# Side-chain replacements in a minibinder against a scallop C-type lectin

The target is C-type lectin lectoxin-Phi1-like isoform X1 from Mizuhopecten yessoensis.

Target sequence: MARLHFTFLALKFVIFGLGWHHTEAIAKCRDGWIQYEQSCYLFVTSSETWVEHMQHCIDVDGHLATVNNAAENSFLEAEVQRRRVSFWIGGTDIDKNNTWVWIEDNTPLPMPPCGRSNNFCAWGEDEPNNLHRHQHCLELNIYVHWNDNECTLSRGAICEAKPKPHGHWITLG

Starting binder sequence: MEPFDERERIVLRLDIVERLVSASRFENEEARSELLKALDLLREGLGEGDPFDDPEAAEELRKQATALLRAFFEAYRRFRR

Folding the sequences together gives this model.
Amino acid sequence: MARLHFTFLALKFVIFGLGWHHTEAIAKCRDGWIQYEQSCYLFVTSSETWVEHMQHCIDVDGHLATVNNAAENSFLEAEVQRRRVSFWIGGTDIDKNNTWVWIEDNTPLPMPPCGRSNNFCAWGEDEPNNLHRHQHCLELNIYVHWNDNECTLSRGAICEAKPKPHGHWITLG
Amino acid sequence: MEPFDERERIVLRLDIVERLVSASRFENEEARSELLKALDLLREGLGEGDPFDDPEAAEELRKQATALLRAFFEAYRRFRR
């Protein structure tokens, strides 16, 4: 009696202790999206403003991409080079000048110097420069990695979304 | 901060909120209507006068536009996922 009940509870704790809720994930990206690690990316090459692309990403159940580590950045910059197109991504300083955040979750976007200690960023040399105080949106630029630019300029965009879980899992979710 | 730049930031926030409301699939039209009313009030604050001649009024307008944007993003993330 007690041993069987304990074994059942221990199994539940082990499944929770493995990390992801419902780890039997057959989560996949939608058609047209490219998976990298635990994210799906849509590369939109139509030339629109930052706000227009933000709305488009939301319309497709995503958001303008966030870039949280060097490996993710390298993956995305490879597409910049392959497509020869600069892309809007989700960084902005609209709430406070020179204070950059990811618009999707309002988390801080690291400032230069990049690549030291725990300070991942990929700002181009001398960026952000906030030229003439009109550059409030972040792009992955074909020549200058992360670059602040005028939000009304037309660029492509990178939308990001999580894969959708369609599989079964061992525990109830 | 230059008064002109701060006006552009406020306009950008309001444009973002307007687009988020347009993209929203809110079933509750009362909530959508209240968001649009708040947006209209903030745009009137930018209206014919120059609120940036009064630093306290300008800061208050900035705070309200920021709060509206954050509140809508939080609600949108909750209802779109």

All structures and binding outcomes described here are computed predictions, with no experimental measurement behind them.

1. Replacing aspartate 5 with serine, arginine 70 with isoleucine and phenylalanine 73 with arginine in the binder is predicted to disfavor binding. In the parent sequence, the best design so far, Asp5 hydrogen-bonds to target His136, Arg70 hydrogen-bonds to target Asn106, and Phe73 rests on target Ile103. The mutant cannot be docked reliably, perhaps because polar and nonpolar partners are now mismatched.

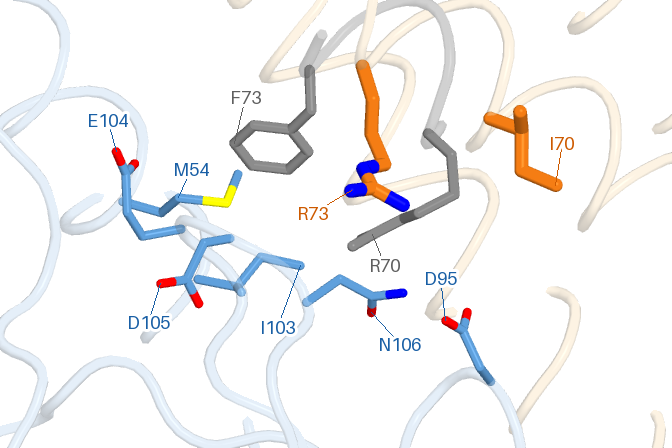
Phenylalanine 73 to arginine and arginine 70 to isoleucine near target Ile103 and Asn106, with old side chains gray, new ones orange and target residues blue. In every panel, a dashed line is a polar contact in that particular model; the text goes by what most predictions agree on, which may be fewer bonds.

2. If the binder is given arginine 19 to glutamine, it is expected to bind worse. Arg19, in helix 1, lies against target Val51 and Gln55 and hydrogen-bonds to the latter. The mutant has no dependable placement, suggesting that a shorter polar side chain covers this patch poorly.

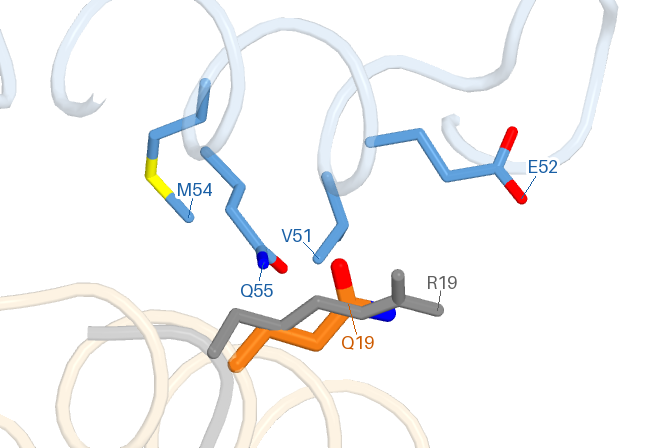
Arginine 19 to glutamine near target Val51 and Gln55.

3. With phenylalanine 4 to asparagine, isoleucine 16 to valine and tyrosine 76 to tryptophan, predicted engagement of the target wanes. In the parent, Phe4 has no stable partner, Ile16 sits on target Trp50 and Met54, and Tyr76 hydrogen-bonds to the backbone of target Ile58. Valine may underfill the nonpolar patch, but the mutant's position is too uncertain to tell.

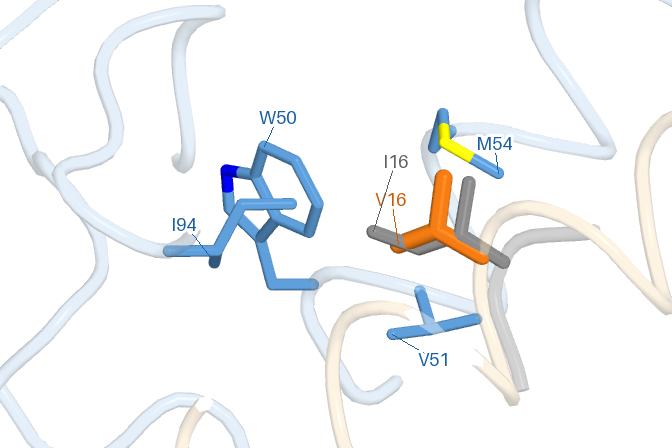
Isoleucine 16 to valine near target Trp50 and Met54.

4. Changing alanine 23 to phenylalanine and arginines 70, 80 and 81 to glutamine disfavors binding in the model. The parent's Ala23 touches target Ile58, while Arg80 and Arg81 form salt bridges with target Asp61 and Glu104. No reliable complex emerges; added bulk and lost charge are both plausible causes.

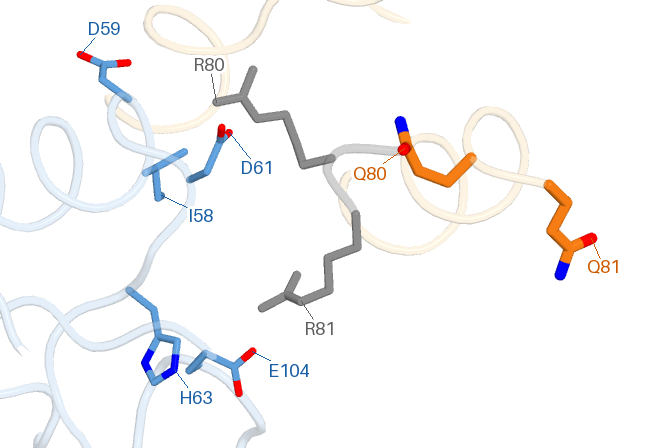
Arginines 80 and 81 to glutamine, overlaid on the parent's pose, near target Asp61 and Glu104.

5. Given glutamate 2 to asparagine, aspartate 5 to glutamine, arginine 9 to asparagine and arginine 19 to tyrosine, the binder is expected to bind worse. The parent's Arg9 hydrogen-bonds to target His136 and the Asp93 backbone. Asparagine may be too short to do likewise, though the mutant yields no trustworthy structure to check.

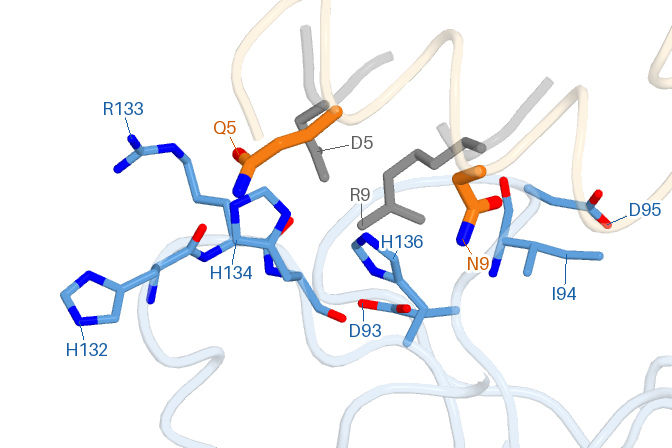
Arginine 9 to asparagine and aspartate 5 to glutamine, overlaid on the parent's pose, near target Asp93, Arg133 and His136.

6. With arginine 19 to leucine, predicted engagement persists about unchanged. Leu19 gives up the hydrogen bond but still covers target Val51 and Gln55, and the binder shifts, pairing its Arg80 with target Glu104. Since glutamine fares worse, nonpolar packing may matter more here than hydrogen bonding. The parent sequence keeps arginine.

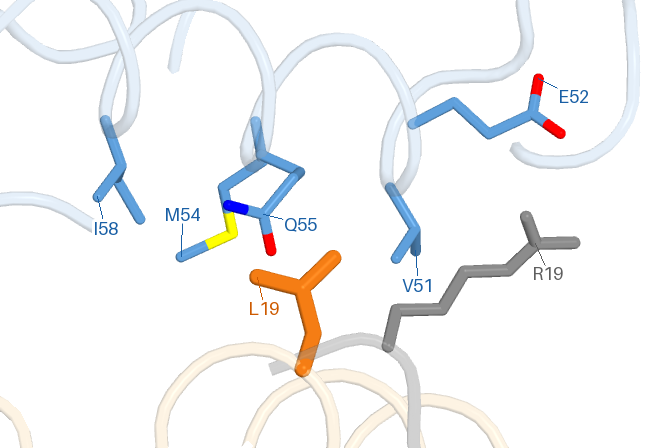
Arginine 19 to leucine near target Val51 and Gln55.

7. Together, glutamate 2 to glutamine, leucine 69 to glycine, arginine 70 to tyrosine and arginine 81 to glutamate are predicted to disfavor binding. The mutant finds no convincing orientation. Glycine removes the side chain that meets target Ile94 and may loosen helix 3, while Glu81 could repel target Glu104.

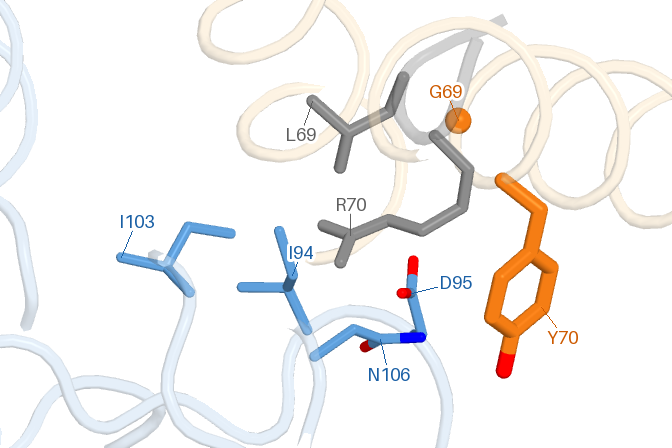
Arginine 70 to tyrosine and leucine 69 to glycine near target Ile94 and Asn106.

8. If the binder receives glutamate 8 to tyrosine, leucine 12 to valine, isoleucine 16 to tyrosine and arginine 80 to lysine, it is expected to bind worse. The parent's Leu12 and Ile16 cover target Ile94, Cys151, Trp50 and Met54. Reshaping both may spoil that fit, but the mutant's placement is unresolved.

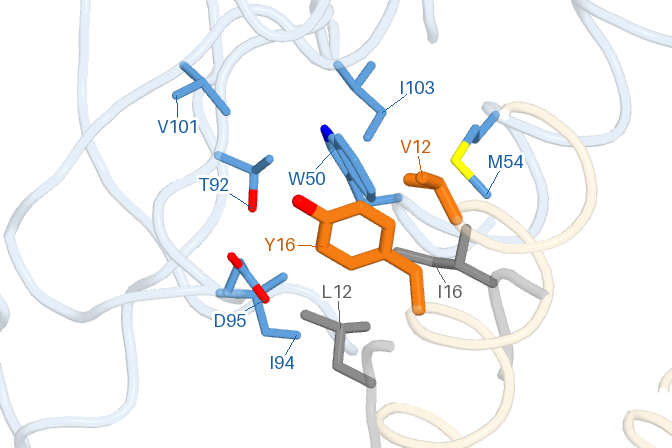
Isoleucine 16 to tyrosine and leucine 12 to valine near target Trp50, Met54 and Ile94.

9. With methionine 1 to aspartate, leucine 69 to histidine and tyrosine 76 to lysine, predicted engagement intensifies. Position 1, formerly unpaired, makes a salt bridge with target Arg133. His69 leaves target Ile94 to lie against Asp95 and hydrogen-bond to Asn106, and Lys76 trades target Ile58 for a salt bridge and backbone hydrogen bond with Glu104. The binder shifts, bringing its Arg19 to target Glu52. Better charge matching may explain the gain, and all three replacements enter the parent sequence.

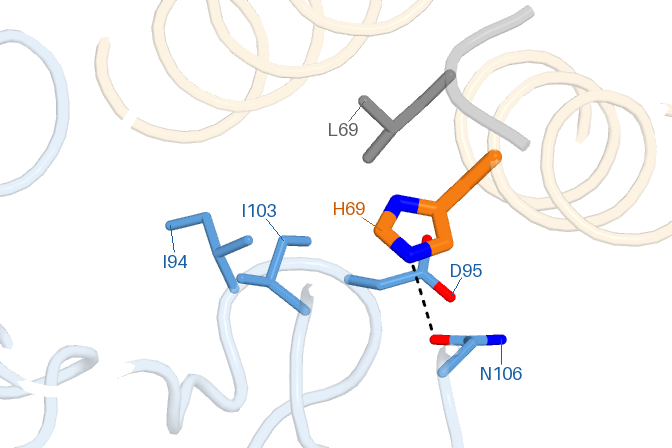
Leucine 69 to histidine near target Ile94, Asp95 and Asn106.

10. Combining leucine 12 to tyrosine, arginine 13 to tryptophan, serine 24 to lysine and histidine 69 to lysine is predicted to favor binding. Tyr12 stays on target Ile94 and Cys151. Trp13 lies over target Ile94 and Asp95, hydrogen-bonding to the latter, while Lys69 takes over the Asp95 salt bridge from Arg13. As the binder resettles, its loop residues Lys24 and Arg25 reach target Asp59. The credit cannot be divided, and all four replacements are carried forward.

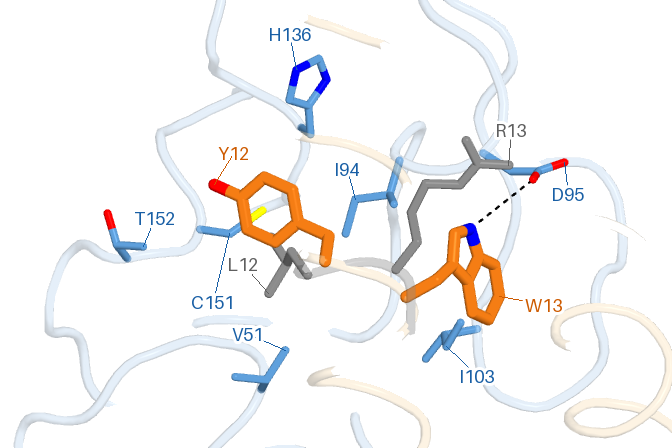
Arginine 13 to tryptophan and leucine 12 to tyrosine near target Ile94, Asp95 and Cys151.

11. Given isoleucine 16 to alanine, the binder is expected to bind worse. Ile16 fits against target Trp50 and Met54, whereas alanine only grazes Met54. New contacts elsewhere apparently cannot repay the lost hydrophobic burial.

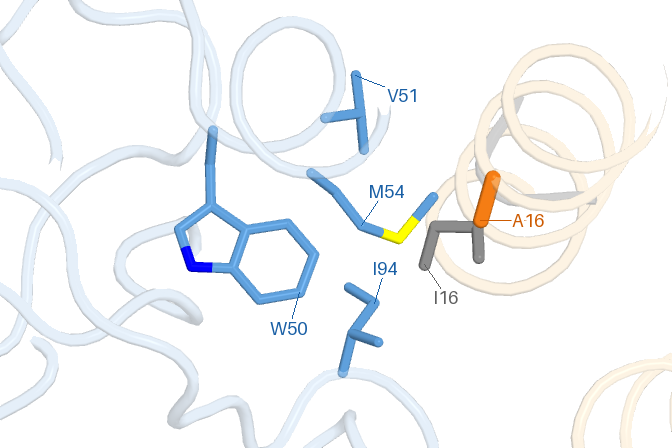
Isoleucine 16 to alanine near target Trp50 and Met54.

12. With phenylalanine 72 to leucine, predicted engagement wanes sharply. The ring, in helix 3, rests on target Ile103, while leucine makes no lasting contact. That loss seems small for so large an effect, so the ring may also support the binder's own fold.

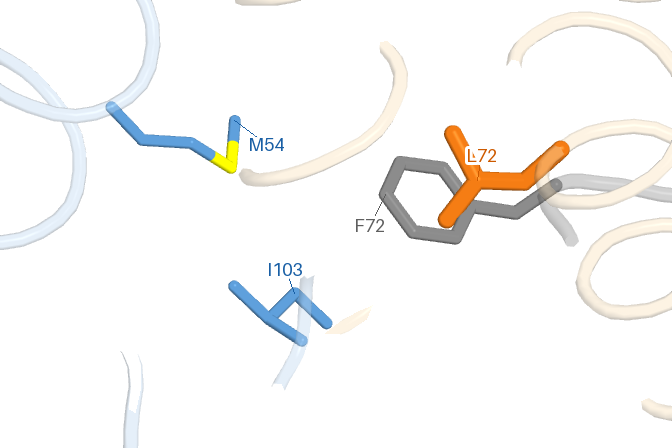
Phenylalanine 72 to leucine near target Met54 and Ile103.

13. Changing glutamate 2 to lysine in the binder's opening loop has a roughly neutral influence on predicted binding. Glu2 only brushes target Asn97, and Lys2 has no regular partner, which may explain why charge reversal is tolerated. Binder Glu8 loses its hydrogen bond to target His134 at no evident cost. The parent sequence stands.

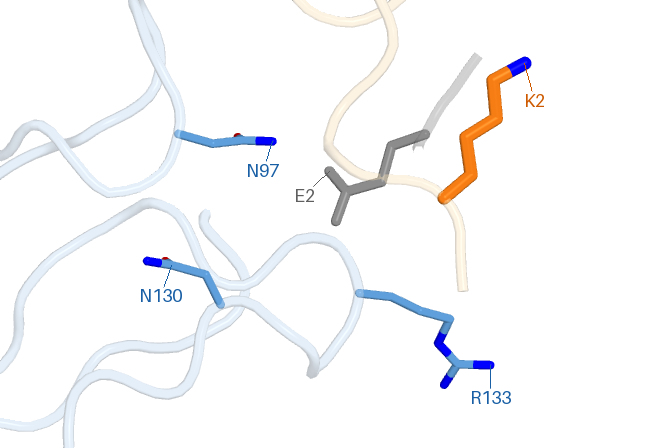
Glutamate 2 to lysine near target Asn97 and Arg133.

14. If the binder is given isoleucine 10 to leucine, alanine 23 to glutamate, lysine 24 to serine and phenylalanine 72 to isoleucine, it is expected to bind far worse. Glu23 puts negative charge beside target Asp59, and binder positions 24 and 25 lose their backbone hydrogen bonds to that residue. Position 10 stays off the interface. Repulsion may contribute, but replacing Phe72 alone is already costly in mutant 12.

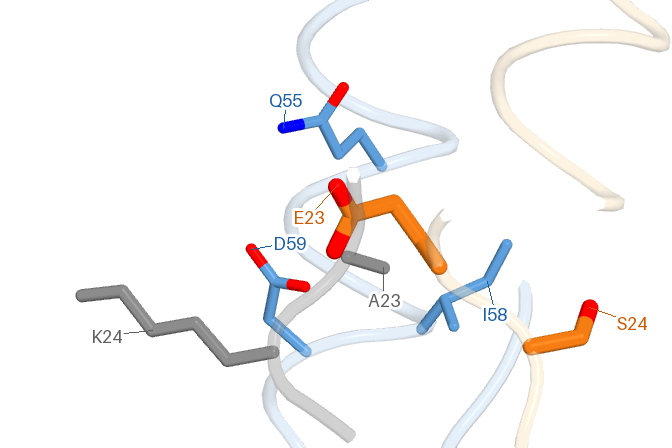
Alanine 23 to glutamate and lysine 24 to serine near target Gln55, Ile58 and Asp59.

15. With glutamate 2 to aspartate, phenylalanine 4 to glutamate, arginine 19 to valine and arginine 25 to alanine, predicted engagement falls steeply. Removing the arginines breaks salt bridges to target Glu52 and Asp61, and Ala25 leaves the interface, although Asp2 pairs with target Arg133. Losing positive charge along an acidic stretch of the target is a plausible cause.

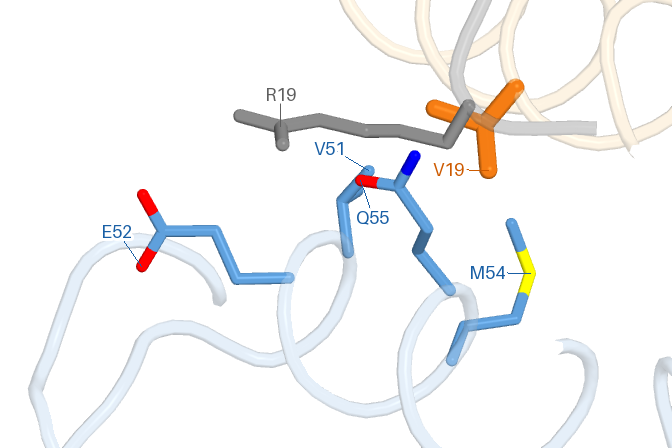
Arginine 19 to valine near target Glu52, Met54 and Gln55.

16. Jointly, phenylalanine 4 to glutamine, arginine 9 to valine, arginine 25 to asparagine and phenylalanine 73 to valine disfavor binding in the model. Val9 scarcely reaches target Ile94 and Asp95, and Val73 loses target Ile103 and Asp105. Asn25 reduces the salt bridge with target Asp61 to a hydrogen bond. New hydrogen bonds from Gln4 seem insufficient compensation.

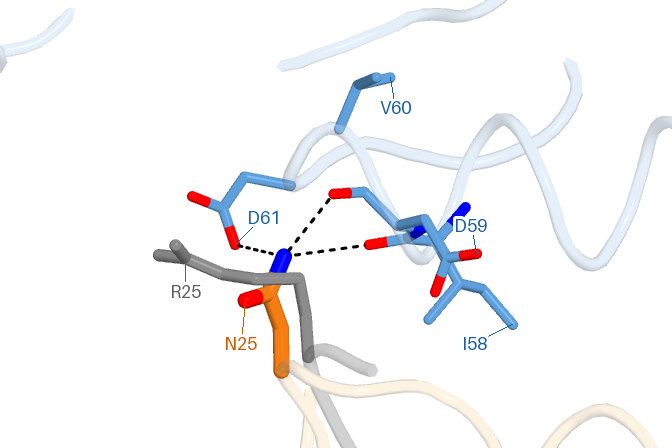
Arginine 25 to asparagine near target Ile58, Asp59 and Asp61.

17. Given glutamate 2 to valine, aspartate 5 to leucine, arginine 9 to glutamine and arginine 19 to leucine, the binder is expected to bind far worse. Gln9 hydrogen-bonds to the backbone of target Ile94 but loses arginine's packing. Leu19, neutral in mutant 6, now costs a salt bridge to target Glu52 that the earlier parent lacks. Context may therefore matter, though no replacement is isolated here.

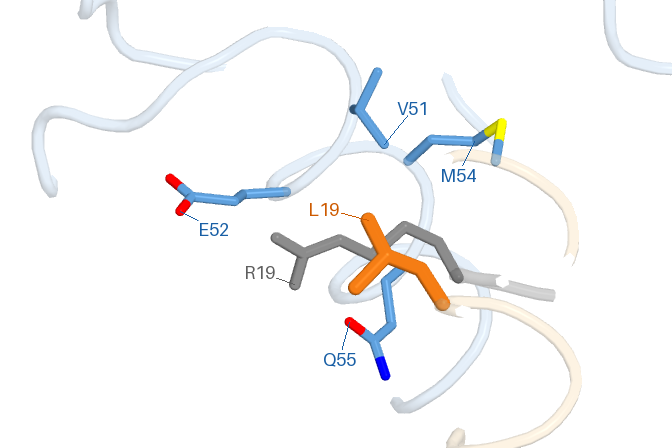
Arginine 19 to leucine near target Val51, Glu52 and Gln55.

18. With tryptophan 13 to phenylalanine, predicted engagement intensifies. Phe13 still covers target Ile94 and Asp95 but loses the hydrogen bond to Asp95. Binder Tyr12 gains hydrogen bonds to the backbone of target Val51 and Cys151, and Arg9 meets target His136, while binder positions 8, 23 and 24 lose contacts. The smaller ring may let helix 1 seat better, and it is retained.

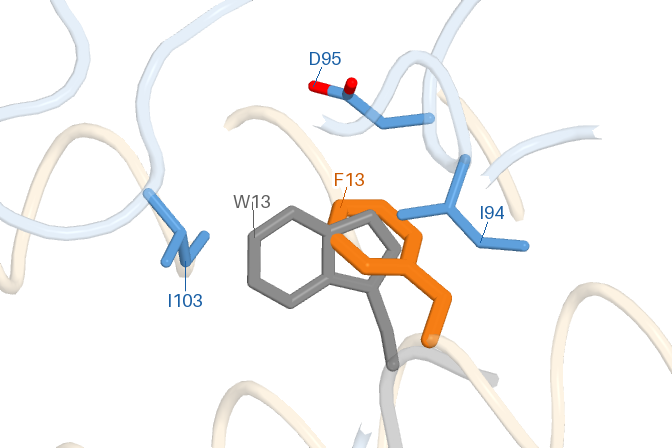
Tryptophan 13 to phenylalanine near target Ile94, Asp95 and Ile103.

Mutant 18, which builds on mutants 9 and 10, is the best design overall. Its interface is modelled with confidence, and its predicted binding is far better than at the start.

Final binder sequence: DEPFDERERIVYFLDIVERLVSAKRFENEEARSELLKALDLLREGLGEGDPFDDPEAAEELRKQATALKRAFFEAKRRFRR

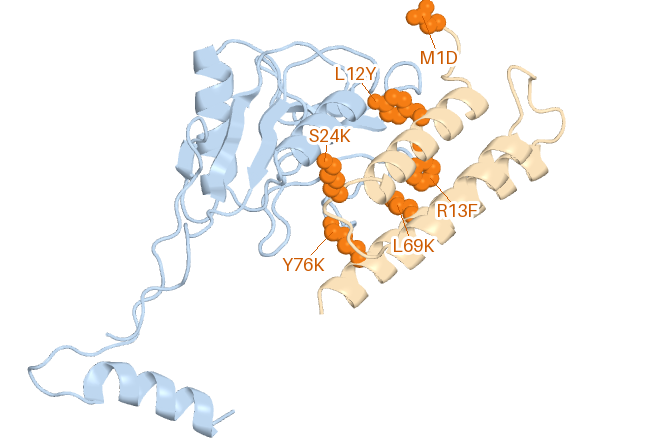
The final complex, with the target pale blue, the binder pale orange and side chains that differ from the start as orange spheres.

The predictions favor a binder whose first helix covers the target's nonpolar Trp50, Val51, Met54, Ile94 and Ile103. That face carries tyrosine at 12, phenylalanine in preference to tryptophan at 13, and substantial aliphatic side chains at 16 and 20. Arginines at 9 and 19 flank it, supplying both packing and hydrogen bonds. In helix 3, phenylalanine is favored at 72, despite having no steady target contact in the final model, and probably at 73.

Around this center, the predictions favor positive charge: Lys69 facing target Asp95, and Arg25 and Lys76 facing target Glu104. They argue against alanine at 16 and leucine at 72. On the weaker evidence of combined replacements, they also discourage shortening Arg9 or Arg25 and placing an acid beside target Asp59.